The binder covers a patch of loops and adjoining helices on its target, a LexA repressor DNA-binding domain-containing protein from Pseudomonadota. This surface mixes nonpolar side chains, small residues with accessible backbone, and charged groups. The binder is an antibody Fv, and residues are numbered sequentially along each chain shown, not by an antibody scheme. All structures and changes in binding here come from a model's assessment of predicted interfaces, not from measurement.

Target sequence: MNHMSEPRHVLQAPGFTEKQGQYLAFIHAYTLVMGRPPAEADLQRHFGVTPPSVHGMVLGLERAGLIERQPRRARSIAILVEAHELPPLRPRQDQPVKTSVTRY

Starting design: VH: EVTLKESGPALVKPTQTLTLTCTFSGFSVSSRVFAPGWIRQPPGKALEWLANIRNSDRKFYNPSLKNRLTISKDTSKNQVVLTMTNMDPVDTATYYCARIQSFWRMVWGQGTMVTVSS VL: DIQMTQSPSSLSASVGDRVTITCLASEDLINLLAWYQQKPGKAPKLLIYAASKLDSGVPSRFSGSGSGTDYTLTISSLQPEDFATYYCQQGDFLSLTFGGGTKVEIK

Predicted structure:
Amino acid sequence: MNHMSEPRHVLQAPGFTEKQGQYLAFIHAYTLVMGRPPAEADLQRHFGVTPPSVHGMVLGLERAGLIERQPRRARSIAILVEAHELPPLRPRQDQPVKTSVTRY
Amino acid sequence: EVTLKESGPALVKPTQTLTLTCTFSGFSVSSRVFAPGWIRQPPGKALEWLANIRNSDRKFYNPSLKNRLTISKDTSKNQVVLTMTNMDPVDTATYYCARIQSFWRMVWGQGTMVTVSS
Amino acid sequence: DIQMTQSPSSLSASVGDRVTITCLASEDLINLLAWYQQKPGKAPKLLIYAASKLDSGVPSRFSGSGSGTDYTLTISSLQPEDFATYYCQQGDFLSLTFGGGTKVEIK
């Protein structure tokens, strides 16, 4: 029997919302590919949302201890979640837009 | 696998400075995914947070103790160091280092008992 | 600073009992609350984070609930290994605060 050795196959305990998870996955992937963290404008373009909406999400991630950043310093976001805890990054057109943010 | 081990003196005289070291194994103190910290517990009493240091090297201290505390990283030794000045018998406690993770949850070291007496 | 009031400070219970421990915060924690178990001479062990998320390897008899300023740890059927002291903890990027602890003793 092998199917219970991986209860969510990734040891992910749900703690962040679906939308938070996609932001974290994007920040991680962007940092790997580009060699530096995304700016908030990069998040705006990927998720197709307004600057205030992106900034609100960034502050929420920081409050929850999911990221660390330096105030007033662009591209300073560091994720505080291990890679194996991250959901798969969805294609840009499949991102959860205009959904309520819920915290668990 | 990440492990945390505290080290430092078991006995300190009043007015002396305590220096505690937390050595990390299986993980780098330069890693951006954790924030080392220190907590203490006087015998039979509650847990009290002392300090933590962020990935960005920002430092945060318990306001009631901040004038006595210094936290720093030593990346060459994979260690985090806490210094606490002007020790007093009321500072007798078990001192824990911890790794602070997402949602502010902690993984703890085994703790080290520090007794402050003449 | 966020004040954390944990109650009761101690309780006596028998194996099989349902145990409930409460933590009250002076401000809305937005579910950023953790519960720890501590046995004598040992470091605290994480049970629950984000108010209700069970840490890996923690038995399902432990559960967390609550929101806002009021949070609860429940042990649905107390086991011999559950006699310990329990602490709640909140955190944000400025500070971390623990409750005063609840000692669960065998009756």
């Amino acid at each position: 029997m092998n199917h219970m050795s991986e209860p969510r196959h990734v040891l992910q305990a749900p703690g962040f919302t679906e939308k938070q998870g996609q932001y974290l996955a994007f920040i991680h992937a962007y940092t790997l590919v580009m060699g530096r963290p995304p700016a908030e404008a990069d998040l705006q373009r990927h998720f197709g949302v307004t600057p205030p909406s992106v900034h609100g999400m960034v502050l929420g991630l920081e409050r929850a201890g999911l990221i660390e950043r330096q105030p007033r310093r662009a591209r300073s976001i560091a994720i505080l979640v291990e890679a194996h805890e991250l959901p798969p990054l969805r294609p840009r057109q499949d991102q959860p837009v205009k959904t309520s943010v819920t915290r668990y | 696998e990440v492990t945390l081990k505290e080290s430092g003196p078991a006995l300190v005289k009043p007015t002396q400075t305590l220096t505690l070291t937390c050595t990390f194994s299986g993980f780098s103190v330069s890693s951006r995914v954790f924030a080392p910290g220190w907590i203490r517990q006087p015998p039979g009493k509650a847990l009290e947070w002392l300090a933590n240091i962020r990935n960005s090297d920002r430092k945060f201290y318990n306001p009631s103790l901040k004038n006595r505390l210094t936290i720093s990283k030593d990346t060459s030794k994979n260690q985090v160091v806490l210094t606490m000045t002007n020790m007093d018998p009321v500072d007798t406690a078990t001192y824990y280092c911890a790794r602070i993770q997402s949602f502010w949850r902690m993984v703890w070291g085994q703790g080290t008992m520090v007794t402050v007496s003449s | 600073d966020i004040q954390m009031t944990q109650s009761p400070s101690s309780l006596s219970a028998s194996v099989g009992d349902r145990v409930t421990i409460t933590c009250l915060a002076s401000e809305d924690l937005i579910n950023l609350l953790a519960w720890y178990q501590q046995k004598p001479g040992k470091a605290p062990k994480l049970l629950i984070y984000a108010a209700s998320k069970l840490d890996s390897g923690v038995p399902s008899r432990f559960s967390g609930s609550g929101s806002g300023t009021d949070y609860t740890l429940t042990i649905s059927s107390l086991q011999p290994e559950d006699f310990a002291t329990y602490y709640c903890q909140q955190g944000d990027f400025l500070s971390l605060t623990f409750g005063g602890g609840t000692k669960v003793e065998i009756k």

Each candidate is compared with the parent sequence, meaning the best design up to that point.

## Candidate 1: heavy-chain W104

The mutation is W to G at position 104, in heavy-chain CDR-H3. The tryptophan lies against target A64 and G65 and hydrogen-bonds to the backbone of target R63.

The predicted effect is positive, and G104 is carried forward. Glycine makes no lasting contact itself, but the binder shifts on the target. Light-chain D92 gains a salt bridge with target R63, light-chain D28 a backbone hydrogen bond to the same arginine, and heavy-chain R32 a hydrogen bond to the backbone of target I79. Heavy-chain R99 loses its salt bridge with target E82. Removing the bulky ring probably lets the surrounding loops settle more favorably.

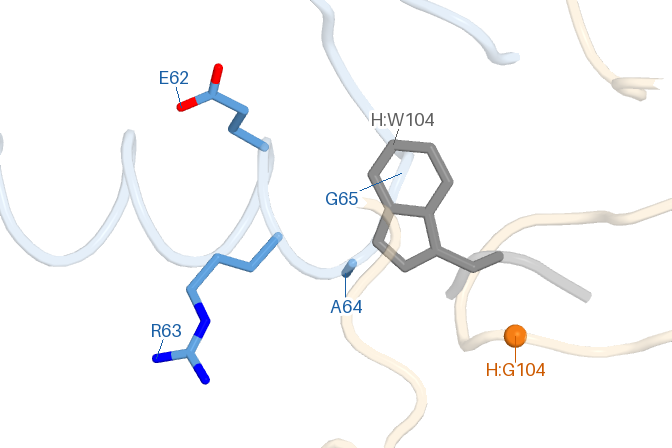
W to G at heavy-chain position 104, with the old side chain in gray, the new residue in orange, and target E62, R63, A64 and G65 in blue. Only one of the repeated predictions is pictured each time, with dashes for its possible hydrogen bonds; the text follows the consensus of the predictions, so the two can differ.

## Candidate 2: heavy-chain R32

This candidate changes R to F at position 32, in heavy-chain CDR-H1, where the arginine now hydrogen-bonds to the backbone of target I79.

It is far less likely to bind, by the model, and the parent sequence stands. The model cannot place this binder reliably, so there are no new contacts to read. Phenylalanine cannot donate that hydrogen bond, but the trouble may instead lie in accommodating a rigid, nonpolar ring.

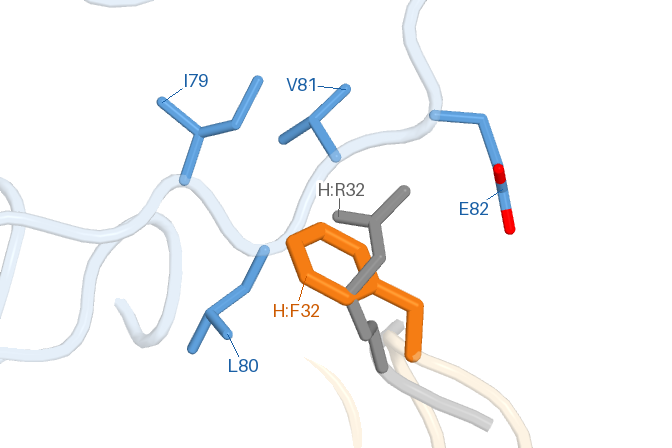
R to F at heavy-chain position 32, overlaid on the parent's pose beside target I79, L80, V81 and E82.

## Candidate 3: heavy-chain S102

In heavy-chain CDR-H3, the mutation is S to Y at position 102. The serine rests against target G65 and L66.

The result is a predicted gain, and Y102 joins the parent sequence. Tyrosine keeps the serine's contacts, extends to target P14, V81 and E85, and hydrogen-bonds to E85. Its ring likely covers nonpolar surface beyond serine's reach while still offering a hydroxyl to the glutamate. Heavy-chain R32 gives up its hydrogen bond to target I79, apparently an affordable trade.

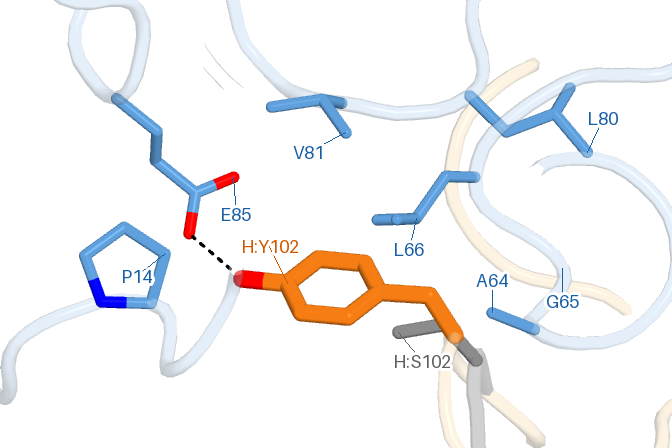
S to Y at heavy-chain position 102, among target P14, G65, L66, V81 and E85.

## Candidate 4: heavy-chain V33

The mutation is V to D at position 33, in heavy-chain CDR-H1. The valine sits against target L80, V81 and E82.

This candidate comes out behind in the prediction, so valine stays. The aspartate puts a negative charge near target E82, and heavy-chain Y102 no longer rests against target E85. Repulsion between the acids, together with the loss of nonpolar contact, is the likely cause.

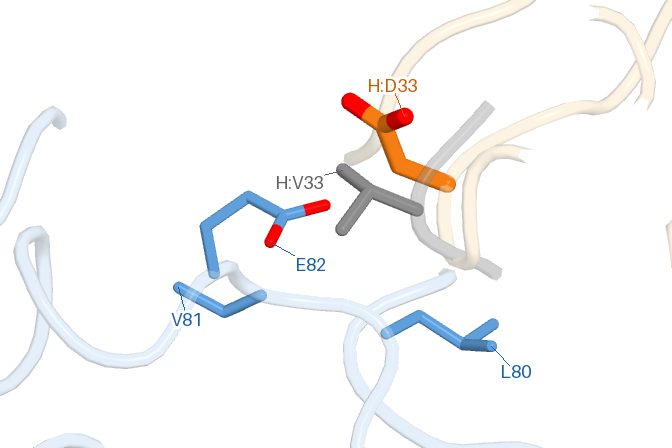
V to D at heavy-chain position 33, next to target L80, V81 and E82.

## Candidate 5: light-chain S56

Here the change is S to D at position 56, in light-chain CDR-L2. The serine has no consistent contact with the target.

The prediction is essentially unchanged, and the mutation is not kept. Aspartate finds no stable partner either, which suggests that this position is too peripheral for the added charge to matter.

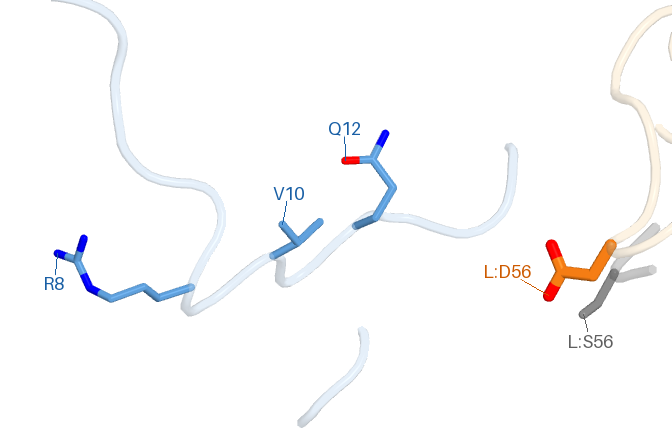
S to D at light-chain position 56, shown with target R8, V10 and Q12.

## Candidate 6: heavy-chain R105

This mutation is R to W at position 105, in heavy-chain CDR-H3. The arginine forms a salt bridge with target E85 in the starting design, but in the parent sequence it only grazes target P14.

A large predicted loss follows, and arginine is retained. Tryptophan makes no persistent target contact. Meanwhile, heavy-chain V33 loses touch with target V81, and heavy-chain Y102 stops lying against target P14 and E85. The bulky ring may distort the loop, which would explain how a position with so little direct contact disturbs others.

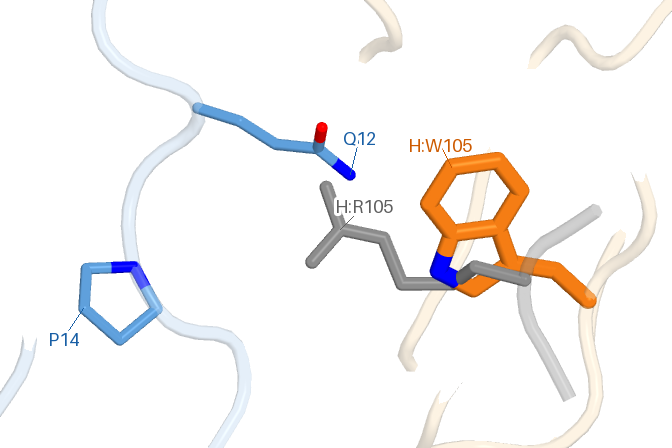
R to W at heavy-chain position 105, shown with target Q12 and P14.

## Candidate 7: heavy-chain V33

The mutation is V to I at position 33 of the heavy chain, where the valine meets target L80, V81 and E82.

The candidate comes out about level in the prediction, and the parent sequence keeps valine. Isoleucine touches the same residues. Taken with the aspartate result, this suggests that a branched, nonpolar side chain suits the site and that an extra carbon adds little.

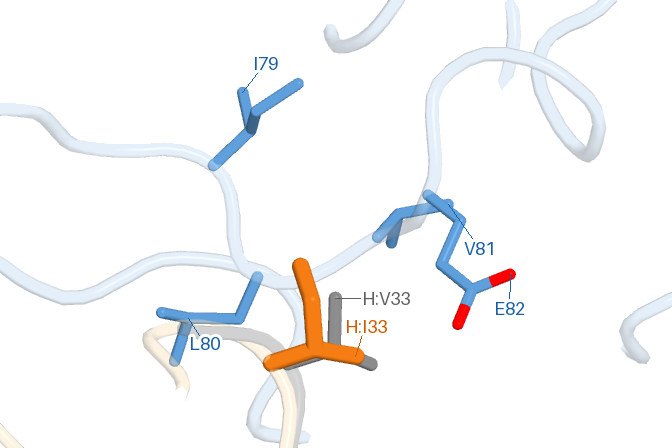
V to I at heavy-chain position 33, alongside target I79, L80, V81 and E82.

## Candidate 8: heavy-chain R54

In heavy-chain CDR-H2, the change is R to N at position 54. The arginine lies against target E68 and L80 and forms a salt bridge with E68.

The predicted effect is strongly negative, so R54 remains. No reliable pose emerges for the variant. Asparagine is shorter and uncharged, so the missing salt bridge is a plausible cause, though this is inferred from the parent's structure alone.

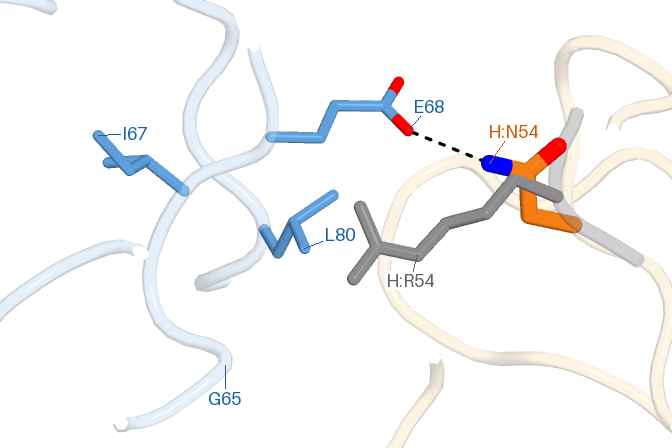
R to N at heavy-chain position 54, shown with target G65, I67, E68 and L80.

## Candidate 9: light-chain D55

This candidate carries D to E at position 55, in light-chain CDR-L2. The aspartate has no regular partner on the target.

It is about as likely to bind as the parent sequence, by the model, and is not carried forward. The longer glutamate just brushes target Q12. With the charge preserved, such a marginal contact probably changes little.

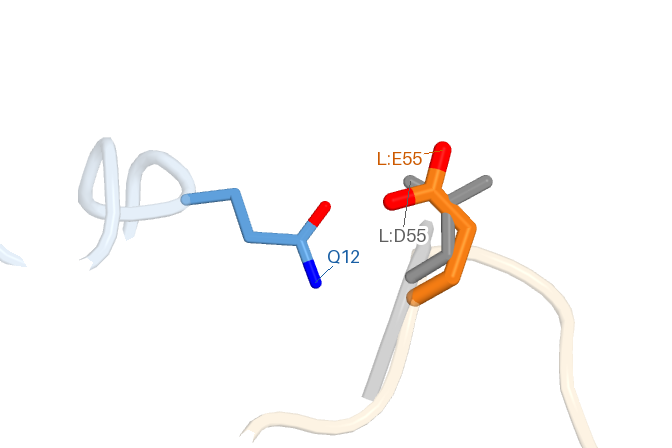
D to E at light-chain position 55, near target Q12.

## Candidate 10: light-chain K53

The mutation is K to N at position 53, also in light-chain CDR-L2. The lysine rests against target G15.

This candidate comes out ahead in the prediction and becomes the parent sequence. Asparagine only skims G15, while Y49, in the light-chain framework, gains contact with target P14. The shorter, neutral side chain may let this target loop settle against the tyrosine, making the benefit indirect.

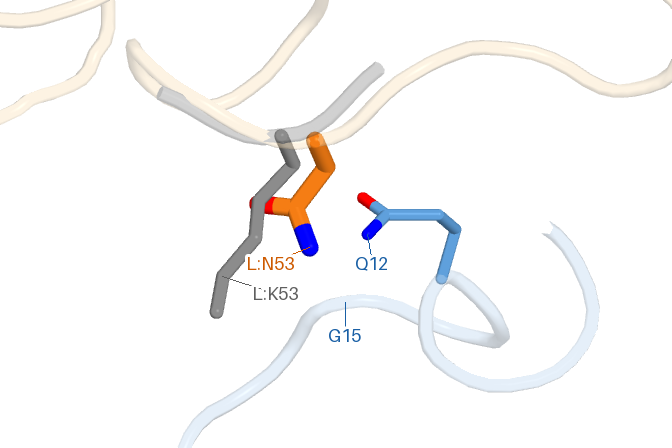
K to N at light-chain position 53, shown with target Q12 and G15.

## Candidate 11: light-chain D92

In light-chain CDR-L3, the mutation is D to Y at position 92. The aspartate sits against target R63 and forms a salt bridge with it.

The predicted loss is large, and aspartate stays. Tyrosine still touches R63 but cannot pair with its charge. Also lost are the backbone-to-backbone hydrogen bond between light-chain F93 and target R63, and the salt bridge between heavy-chain R58 and target E62. The D92 charge pair likely helps align both chains on this target helix.

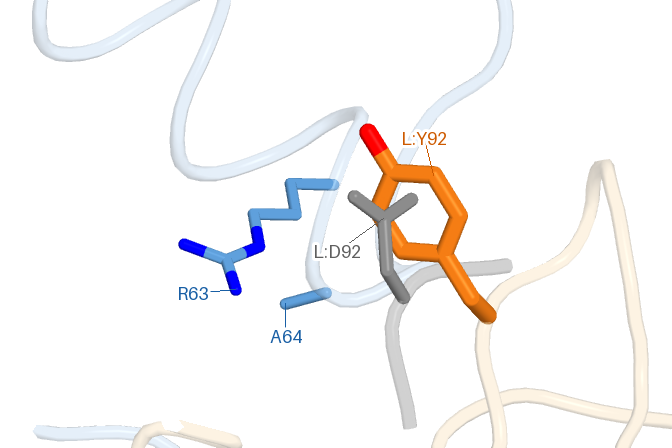
D to Y at light-chain position 92, beside target R63 and A64.

## Candidate 12: heavy-chain R32

The change is R to S at position 32 of the heavy chain. In the current parent sequence, this arginine lies against target L80.

The predicted effect is neutral, and the parent sequence is unchanged. Serine makes only glancing contact with target I79 and L80, so arginine's length and charge seem dispensable. The earlier phenylalanine result may therefore reflect a poorly tolerated ring, although that mutation is made on a different parent.

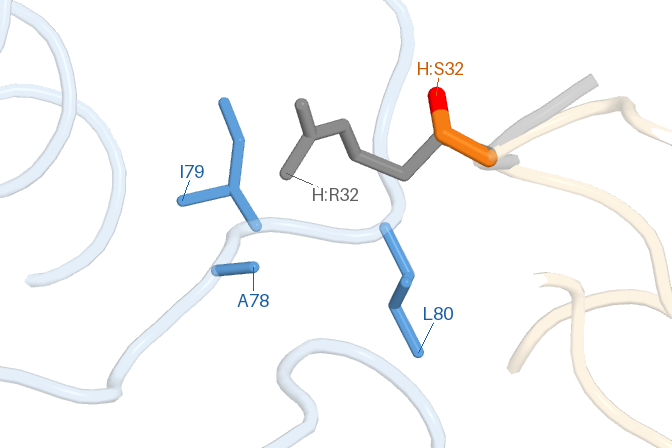
R to S at heavy-chain position 32, near target A78, I79 and L80.

## Candidate 13: light-chain D92

This mutation is D to K at position 92 of the light chain, replacing the aspartate that touches target R63 and pairs with its charge.

The candidate falls far behind in the prediction and is set aside. The model gives no dependable arrangement of the complex. Lysine would remove the salt bridge and place a positive charge near the arginine. Together with the tyrosine result, this points to a preference for negative charge here.

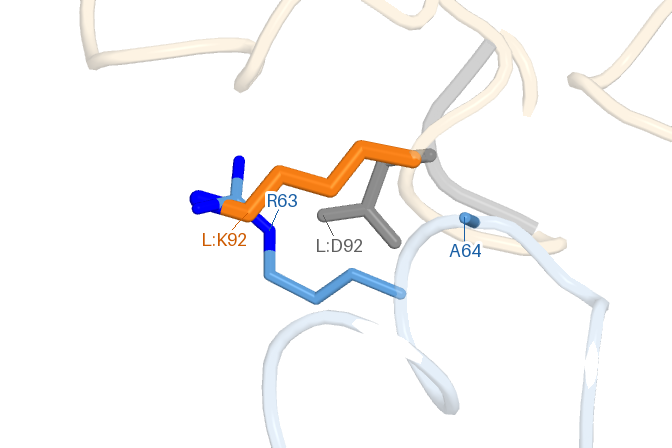
D to K at light-chain position 92, overlaid on the parent's pose with target R63 and A64.

## Candidate 14: heavy-chain F103

The mutation is F to S at position 103, in heavy-chain CDR-H3. The phenylalanine nestles among target G15, F16, A64 and L66, and its backbone hydrogen-bonds to that of A64.

By the model, this candidate is much less likely to bind, so phenylalanine is kept. Serine preserves the backbone bond, touches target G15 and hydrogen-bonds to its backbone, but misses target F16 and L66. Heavy-chain Y102 picks up target G15 and F16 and no longer lies against E85, while light-chain Y49 loses target P14. The tyrosine seems to drift toward the vacated space, and the new polar contact apparently cannot replace the ring's nonpolar fit.

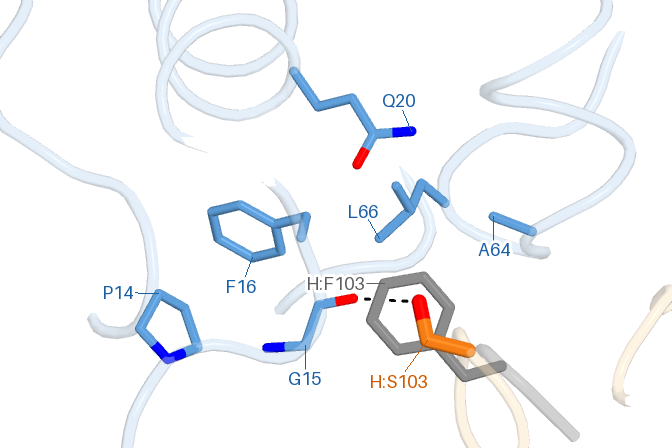
F to S at heavy-chain position 103, among target P14, G15, F16, Q20, A64 and L66.

## Candidate 15: heavy-chain Y102

Here the change is Y to A at position 102 of the heavy chain. The tyrosine contacts target G65, L66, V81 and E85, with a hydrogen bond to E85.

The outcome is a large predicted loss, and tyrosine stays. Alanine only brushes target P14, A64, G65 and L66, and a new contact between light-chain L94 and target E62 does not compensate. Like serine, alanine is probably too short to reach target V81 and E85.

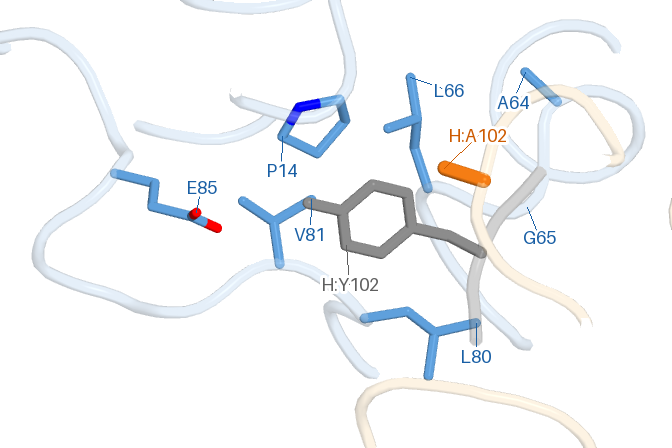
Y to A at heavy-chain position 102, shown with target P14, G65, L66, V81 and E85.

## The best design and what the target favors

Candidate 10 is the best design overall. It combines W to G at position 104 and S to Y at position 102 in the heavy chain with K to N at position 53 in the light chain. It comes out far ahead of the starting design in the prediction, and its interface is modelled with confidence.

Final sequence: VH: EVTLKESGPALVKPTQTLTLTCTFSGFSVSSRVFAPGWIRQPPGKALEWLANIRNSDRKFYNPSLKNRLTISKDTSKNQVVLTMTNMDPVDTATYYCARIQYFGRMVWGQGTMVTVSS VL: DIQMTQSPSSLSASVGDRVTITCLASEDLINLLAWYQQKPGKAPKLLIYAASNLDSGVPSRFSGSGSGTDYTLTISSLQPEDFATYYCQQGDFLSLTFGGGTKVEIK

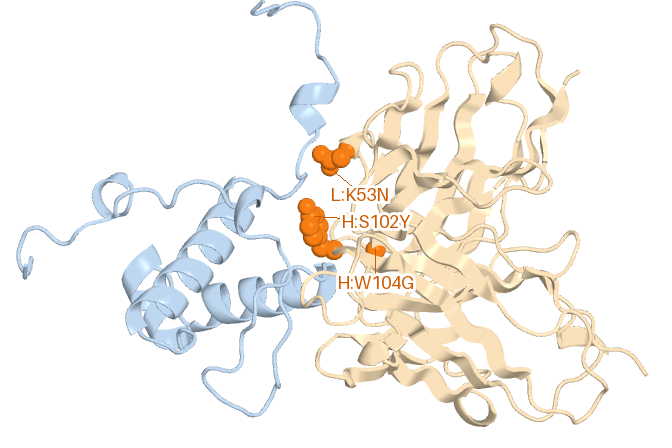
The whole final complex, with the target in pale blue, the binder in pale orange, and the side chains that differ from the start as orange spheres.

The predictions favor an aromatic center in the heavy chain: F103 against target G15, F16, A64 and L66, and Y102 reaching from target G65 and L66 to V81 and E85. Around it they favor complementary charges, with an acid at light-chain 92 for target R63 and an arginine at heavy-chain 54 for target E68. Heavy-chain 33 suits valine or isoleucine against target L80 and V81.

Glycine at heavy-chain 104 and asparagine at light-chain 53 are preferred to the larger starting residues, apparently because they let other residues engage. The mutations tried at light-chain 55 and 56 make little predicted difference, as does serine at heavy-chain 32. The model disfavors shrinking either central aromatic, breaking either of those charge pairs, placing an acid beside target E82, and introducing phenylalanine at heavy-chain 32 or tryptophan at heavy-chain 105.